Designing a minibinder against a DsbA family protein

The target is a DsbA family protein from Actinomycetes.

Target sequence: MVEFLDFECEACGAAYPAVEQLREEYAGQITYVVRYFPIPSHPNAELAAWTAQAAAEQGKFEAMYQMLFENQAEWGHRKQPQRDMFLGYARQIGLDLEQFREDWDSAATKDRVRRDQADGQALGVQGTPTFFLNGEMIAPQSLDDLRTAVESALARP

Starting binder sequence: QERIRIALNFIFYIKAAENLIKRAEEDGDDEEEIEKMKEALRILKELQAEARAAGGSLPVEVEVSKSDLALILRFVQ

The two are predicted to dock like this:
Amino acid sequence: MVEFLDFECEACGAAYPAVEQLREEYAGQITYVVRYFPIPSHPNAELAAWTAQAAAEQGKFEAMYQMLFENQAEWGHRKQPQRDMFLGYARQIGLDLEQFREDWDSAATKDRVRRDQADGQALGVQGTPTFFLNGEMIAPQSLDDLRTAVESALARP
Amino acid sequence: QERIRIALNFIFYIKAAENLIKRAEEDGDDEEEIEKMKEALRILKELQAEARAAGGSLPVEVEVSKSDLALILRFVQ
Repeated sequence: MVEFLDFECEACGAAYPAVEQLREEYAGQITYVVRYFPIPSHPNAELAAWTAQAAAEQGKFEAMYQMLFENQAEWGHRKQPQRDMFLGYARQIGLDLEQFREDWDSAATKDRVRRDQADGQALGVQGTPTFFLNGEMIAPQSLDDLRTAVESALARP
Repeated sequence: QERIRIALNFIFYIKAAENLIKRAEEDGDDEEEIEKMKEALRILKELQAEARAAGGSLPVEVEVSKSDLALILRFVQ
């Protein structure tokens, strides 16, 4: 299951608990992949994406992904860059802060986020969250529909 | 009103609007802004019902004004 998401997006924050429950229930049966899709009007969405990718470079993507969504109300939609708060999250999950700062500002990190965003646009992503299951965009009509879609895909030969 | 094709997942946008309204009421935010949030929620529920009637596949054709679309995206995106 692929999710194109924006860490600052309120709808992504609303989806996060259901996604975490599905990941726990189907652990070892599904691959969950995050693709970045920062929305230009969000003041910290791109910085948050860079933050998550820098953590990924140290094998801590999941920990940072959870930190960003669980604290979304504290940092989201603030006009000022939230670098200090995101650095605090990096410290809390035990990252090497010197390496984190290097990766955080690196061209490779920025290019990865831009590539994901461009790929989403080419696939018809118009907003976040957008889910793909086995290469097909899905349209759950309830949180339970997301579960049903996963179960149906697992039942296919 | 216009018929447009959109690839938005209304269930998460509805949940986001509900969470936003609850937080705004608990925090004592501006009542005019809360009323705009509630209007966005009403529009989202109408669009969800229209999308369900159309079979629920994305992208979906719905009837919505450009100003109503901008209002809902302002709060829940």

All structures and effects on binding described here are computed predictions, not measurements.

The first variant changes binder Phe12 to Met, and affinity will probably decrease sharply. In the starting design, our initial template, this first-helix ring nestles among target Ala11, Ala15, Pro129, Phe131 and Leu143. With methionine the binder cannot be placed reliably, suggesting that a flexible chain fills this hydrophobic patch poorly.

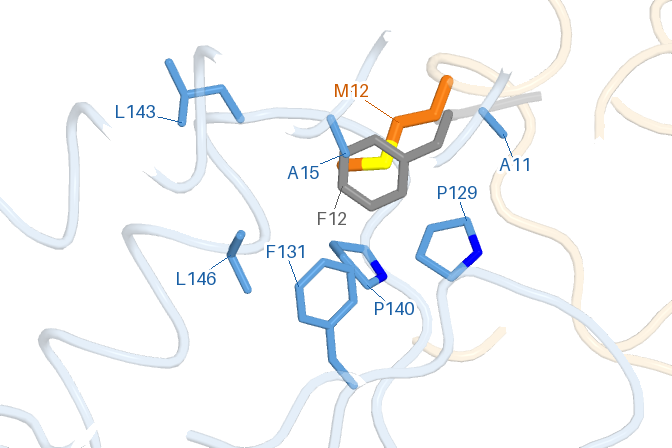
Binder Phe12 (gray) to Met (orange), with target residues including Pro129, Phe131 and Leu143 in blue. Each close-up shows one of several predicted models, with close polar atoms joined by dashes; the discussion ignores those that don't recur across predictions.

What is modeled next is Ala7 to Gly, and it appears to impair binding. The loop alanine rests against target Gln126 and hydrogen-bonds to it through its backbone. Glycine keeps no lasting contact and the binder shifts, perhaps because the loop becomes too flexible.

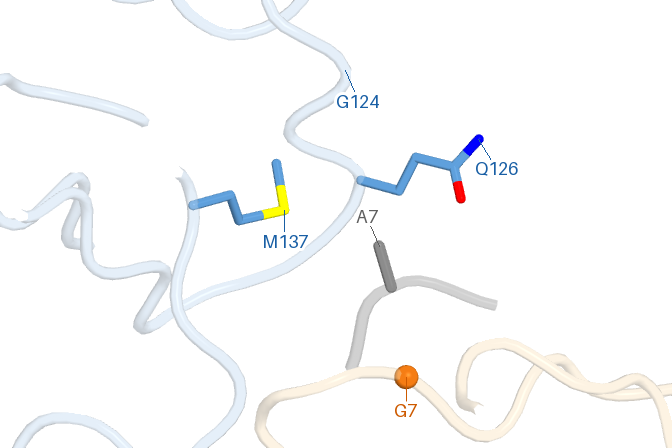
Binder Ala7 to Gly, beside target Gly124, Gln126 and Met137.

For Arg5 to Leu with Ala16 to Ile, the predicted binding outlook is strongly negative. In the template, strand residue Arg5 grazes target Gln126, and helical Ala16 lies against target Glu10. The variant gives no dependable binding arrangement. Isoleucine may crowd the interface, but the two effects cannot be separated.

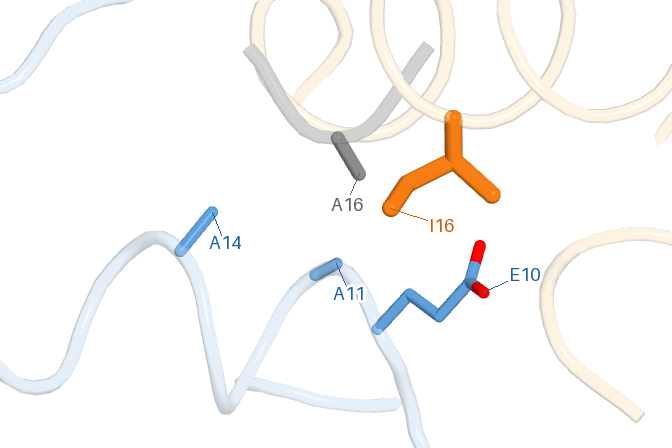
Binder Ala16 to Ile, near target Glu10, Ala11 and Ala14.

Combining Ala7 to Ser and Ile11 to Ser signals a loss of predicted affinity. Binder Ser7 lacks alanine's hydrogen bond to target Gln126. In the first helix, Ile11 spans target Pro140 through Leu143, whereas serine engages only Gln141, bonding to its backbone. Neighboring binder Phe12 also loses target Ala11 and Pro129. Either replacement could be responsible.

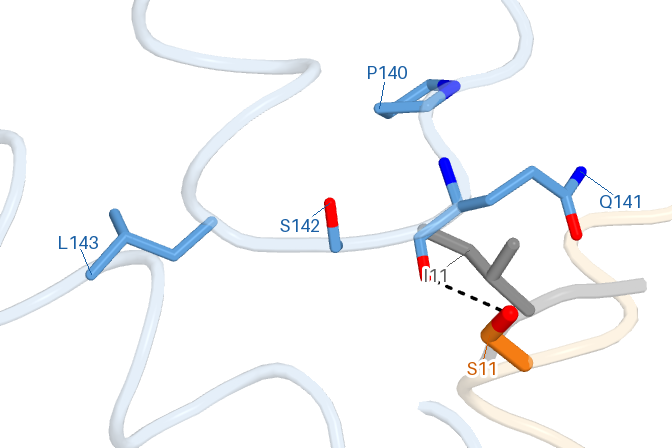
Binder Ile11 to Ser, alongside target Pro140 through Leu143.

With Phe12 to Ser and Arg23 to His, the binder is predicted to bind much less tightly, and its placement becomes uncertain. The first helix gives up both the Phe12 ring and the arginine that forms a salt bridge with target Glu10. Losing the ring may be enough, given the methionine result.

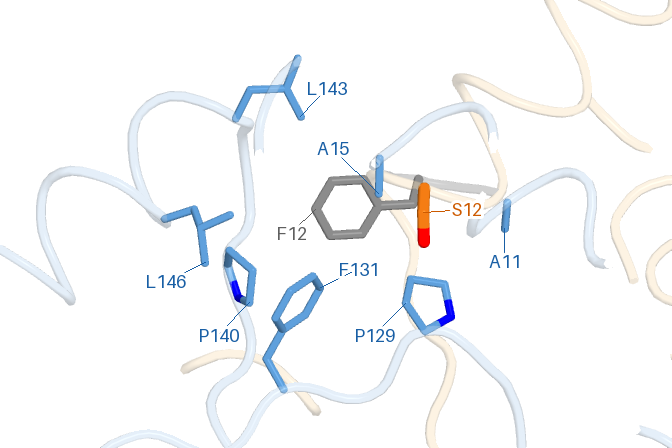
Binder Phe12 to Ser, overlaid on the template's pose, near target Pro129, Phe131 and Leu143.

If Lys15 changes to Ile and Gln48 to Arg, affinity is expected to increase. In the first helix, Ile15 retains lysine's contact with target Ala14 and adds Leu143, both natural partners for a nonpolar side chain. In the second, Arg48 preserves a hydrogen bond to the backbone of target Gln141 and also lies against that residue. Neither can be credited alone, and both enter the template.

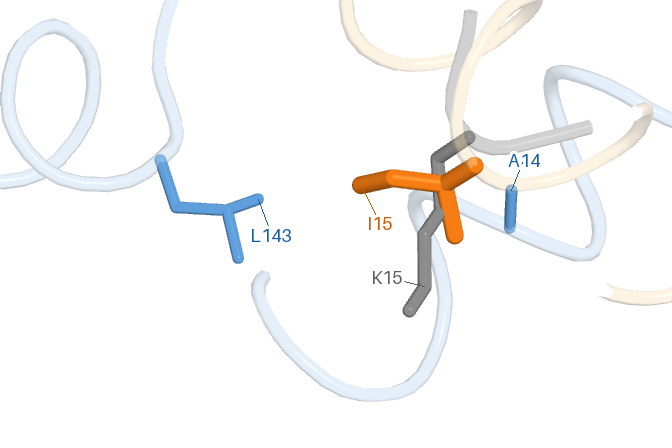
Binder Lys15 to Ile, beside target Ala14 and Leu143.

Modeled alone on this template, Ile11 to Ser appears to impair binding severely. Serine gains hydrogen bonds with target Gln141 but gives up Ser142, while binder Phe12 loses target Ala11, Pro129 and Leu143. Phe12 suffers in both Ser11 variants, so isoleucine probably helps seat the ring.

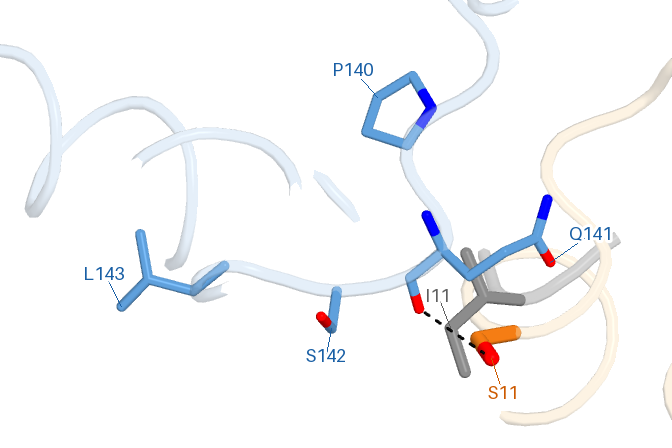
Binder Ile11 to Ser, with target Pro140, Gln141, Ser142 and Leu143.

For Ala7 to Arg, the computed binding outlook is positive. Arginine keeps the backbone hydrogen bond to target Gln126, adds one to the backbone of Gly124, and lies along Gln126 and Met137. Its length and polar tip seem to reach partners that smaller residues cannot. Arg7 joins the template.

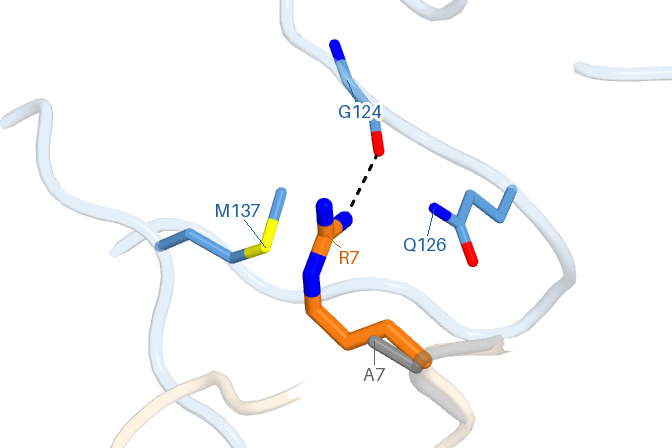
Binder Ala7 to Arg, beside target Gly124, Gln126 and Met137.

The loop replacements Gly56 to Lys and Pro59 to Val point to a drop in predicted affinity. Glycine's faint contacts with target Ala139 and Gln141 disappear, and valine only skims target Met137 and Ala139, where proline sits closely. Binder Ser57 also loses its backbone hydrogen bond to target Ala139. Either replacement could reshape the loop, since glycine permits unusual turns and proline restricts them.

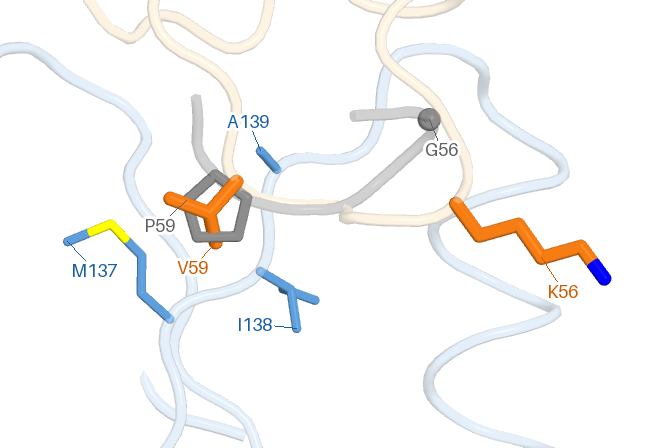
Binder Gly56 to Lys and Pro59 to Val, with target Met137, Ile138 and Ala139.

With Asn19 to Arg, the modeled binder appears to hold about as tightly. This first-helix asparagine has no stable target partner, and arginine merely brushes target Glu10, Gly13 and Ala14. Despite the opposite charges, no salt bridge appears. The template keeps Asn19.

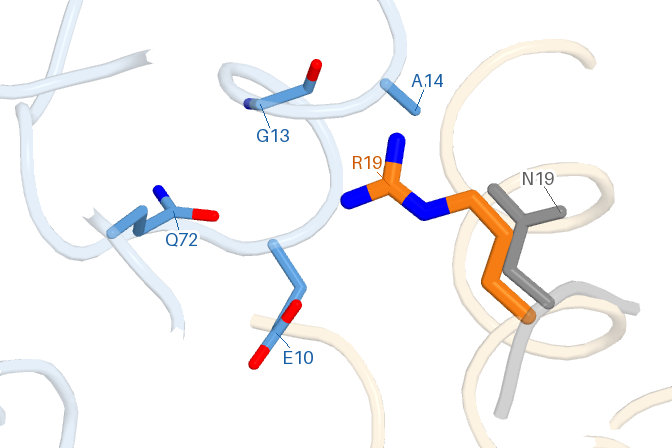
Binder Asn19 to Arg, near target Glu10, Gly13 and Ala14.

If Glu35 changes to Ala, predicted affinity stays about level. Neither side chain engages the target from this second-helix position, which probably explains why removing the charge matters little. The template is unchanged.

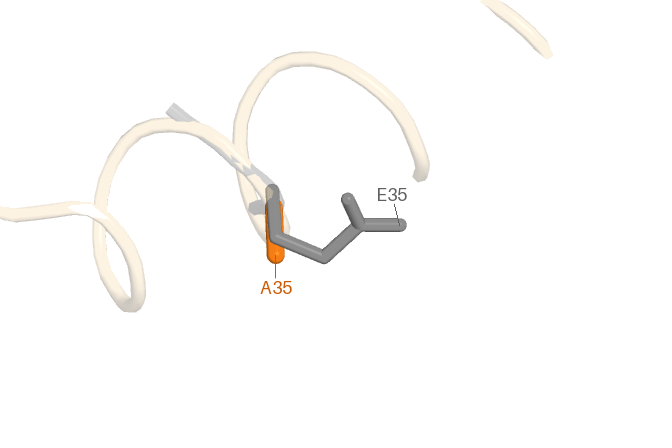
Binder Glu35 to Ala, with no target residue close enough to show.

The next variant models Asn9 to Ser, which appears to enhance binding. This loop residue stays against target Pro140, but its hydrogen bond moves from the backbone of target Pro129 to that of Pro140. The shorter side chain may let the binder settle differently: its Tyr13 now leans on target Thr128 and its Ala51 on target Gln141, although some other contacts lapse. Ser9 is carried forward.

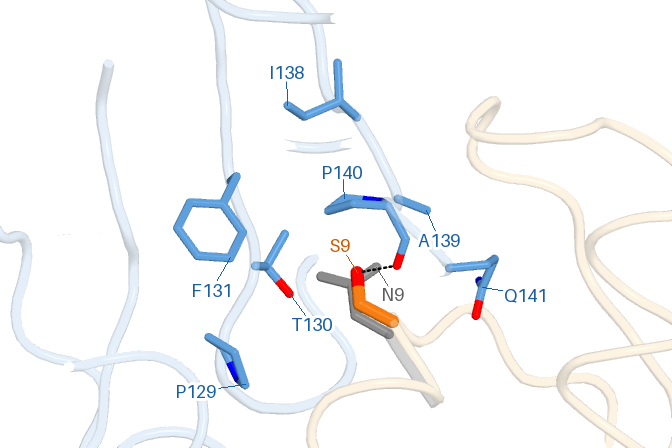
Binder Asn9 to Ser, with target residues including Pro129, Pro140 and Gln141.

The predicted binding outlook for Ile6 to Tyr is negative. The strand isoleucine hardly reaches target Gln126, whereas tyrosine lies against it and bonds to its backbone. Binder Phe12 loses target Pro140, but the contacts do not clearly explain the decline.

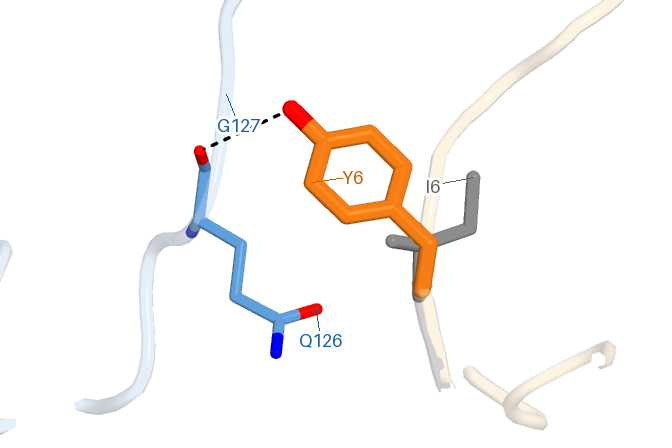
Binder Ile6 to Tyr, beside target Gln126 and Gly127.

Changing Ala51 to Asp signals a large loss of computed affinity. The second-helix alanine touches target Gln141, and aspartate adds a hydrogen bond there. However, hydrogen bonds from binder Arg7 to target Gly124 and from binder Ser57 to target Ala139 vanish. Accommodating a larger, charged group may cost more than the new bond returns.

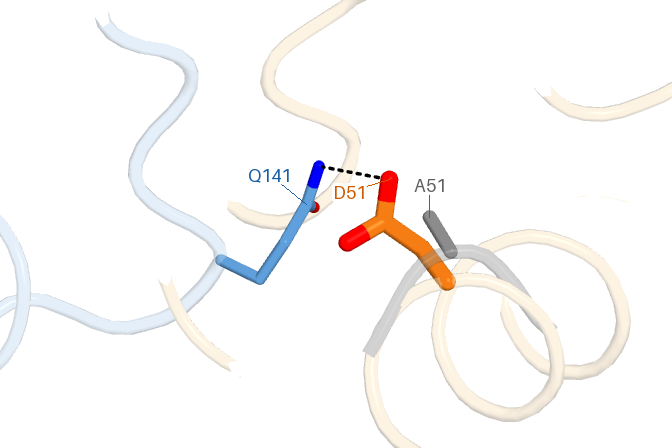
Binder Ala51 to Asp, next to target Gln141.

With Phe12 to Val, the binder is expected to bind less tightly. Valine still meets target Ala11, Ala15 and Pro129, but misses Phe131, Pro140 and Leu143. Together with the methionine result, this suggests that the patch needs the ring's size and shape as well as its hydrophobicity.

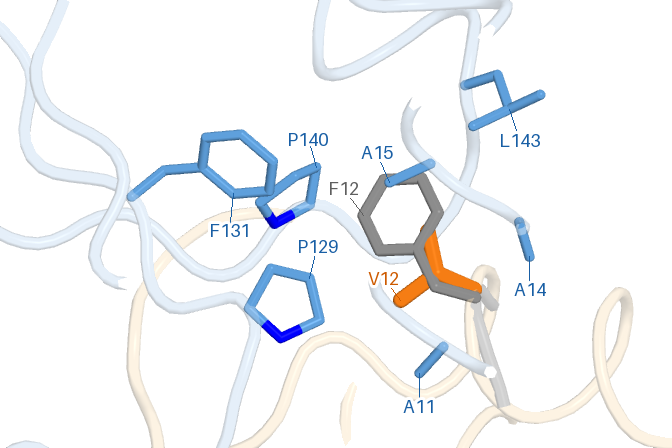
Binder Phe12 to Val, with target residues including Ala15, Pro129, Phe131 and Leu143.

If Leu8 changes to Ala, affinity will probably stay put. This loop position loses contact with target Gly127 but keeps its backbone hydrogen bond to target Gln141, so the main chain may matter more than the side chain. The template retains leucine.

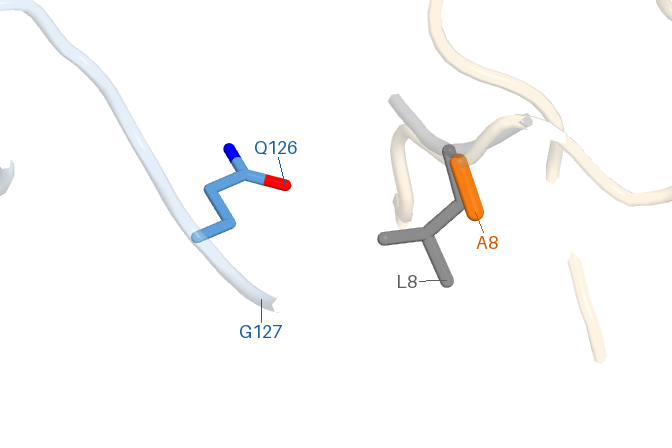
Binder Leu8 to Ala, near target Gln126 and Gly127.

Modeled together, Ile6 to Tyr and Pro59 to Asn appear to impair binding greatly. Tyrosine again bonds to the backbone of target Gln126, while asparagine keeps only a trace of proline's contact with target Met137. Binder Arg7 also loses its bond to target Gly124. The pair fares worse than Tyr6 alone, suggesting that replacing the proline adds harm.

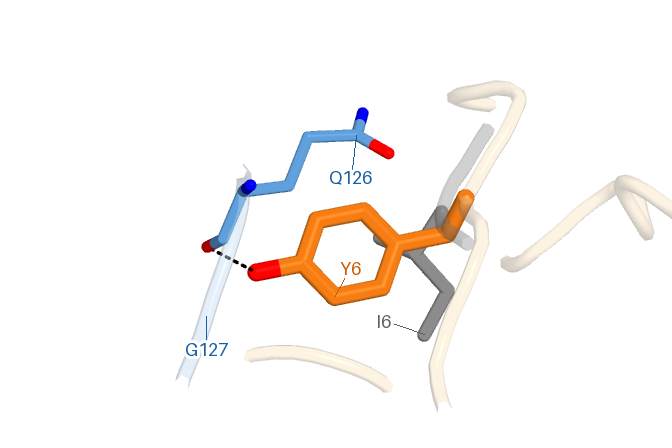
Binder Ile6 to Tyr, with target Gln126 and Gly127.

The best design overall carries Ala7 to Arg, Asn9 to Ser, Lys15 to Ile and Gln48 to Arg. Its interface is modeled with confidence, and its predicted binding is far better than that of the starting design.

Final binder sequence: QERIRIRLSFIFYIIAAENLIKRAEEDGDDEEEIEKMKEALRILKELRAEARAAGGSLPVEVEVSKSDLALILRFVQ

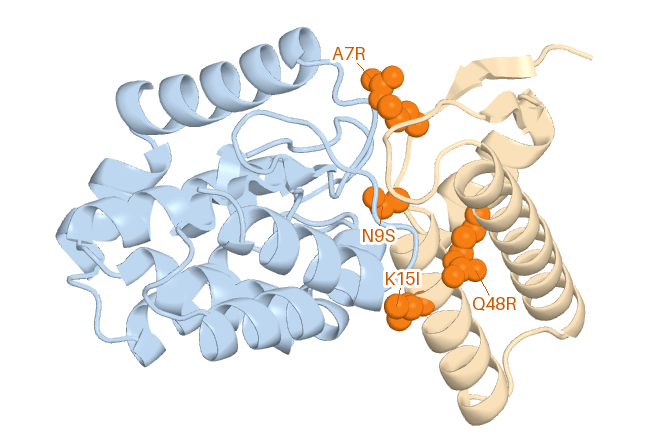
The final complex, with the target pale blue, the binder pale orange and the replaced side chains as orange spheres.

Against this target, the predictions favor a hydrophobic anchor on the binder's first helix. Phenylalanine at position 12 covers the patch around target Pro129, Phe131 and Leu143, with isoleucine at 11 apparently supporting it. In the preceding loop, they favor side chains that hydrogen-bond to the target's backbone: a long arginine at 7 for Gly124 and a short serine at 9 for Pro140. Binder Ile15 and Arg48 are favored as a pair, meeting target Leu143 and Gln141 respectively. Position 51 is best left small and uncharged, and binder Pro59 is worth keeping against target Met137.

The modeled binder tolerates the replacements tried at positions 8, 19 and 35. The predictions argue against removing the ring at 12, and against serine at 11, glycine at 7, tyrosine at 6 and aspartate at 51. An added hydrogen bond seems a poor trade when it loosens the contacts of binder Phe12 or Arg7.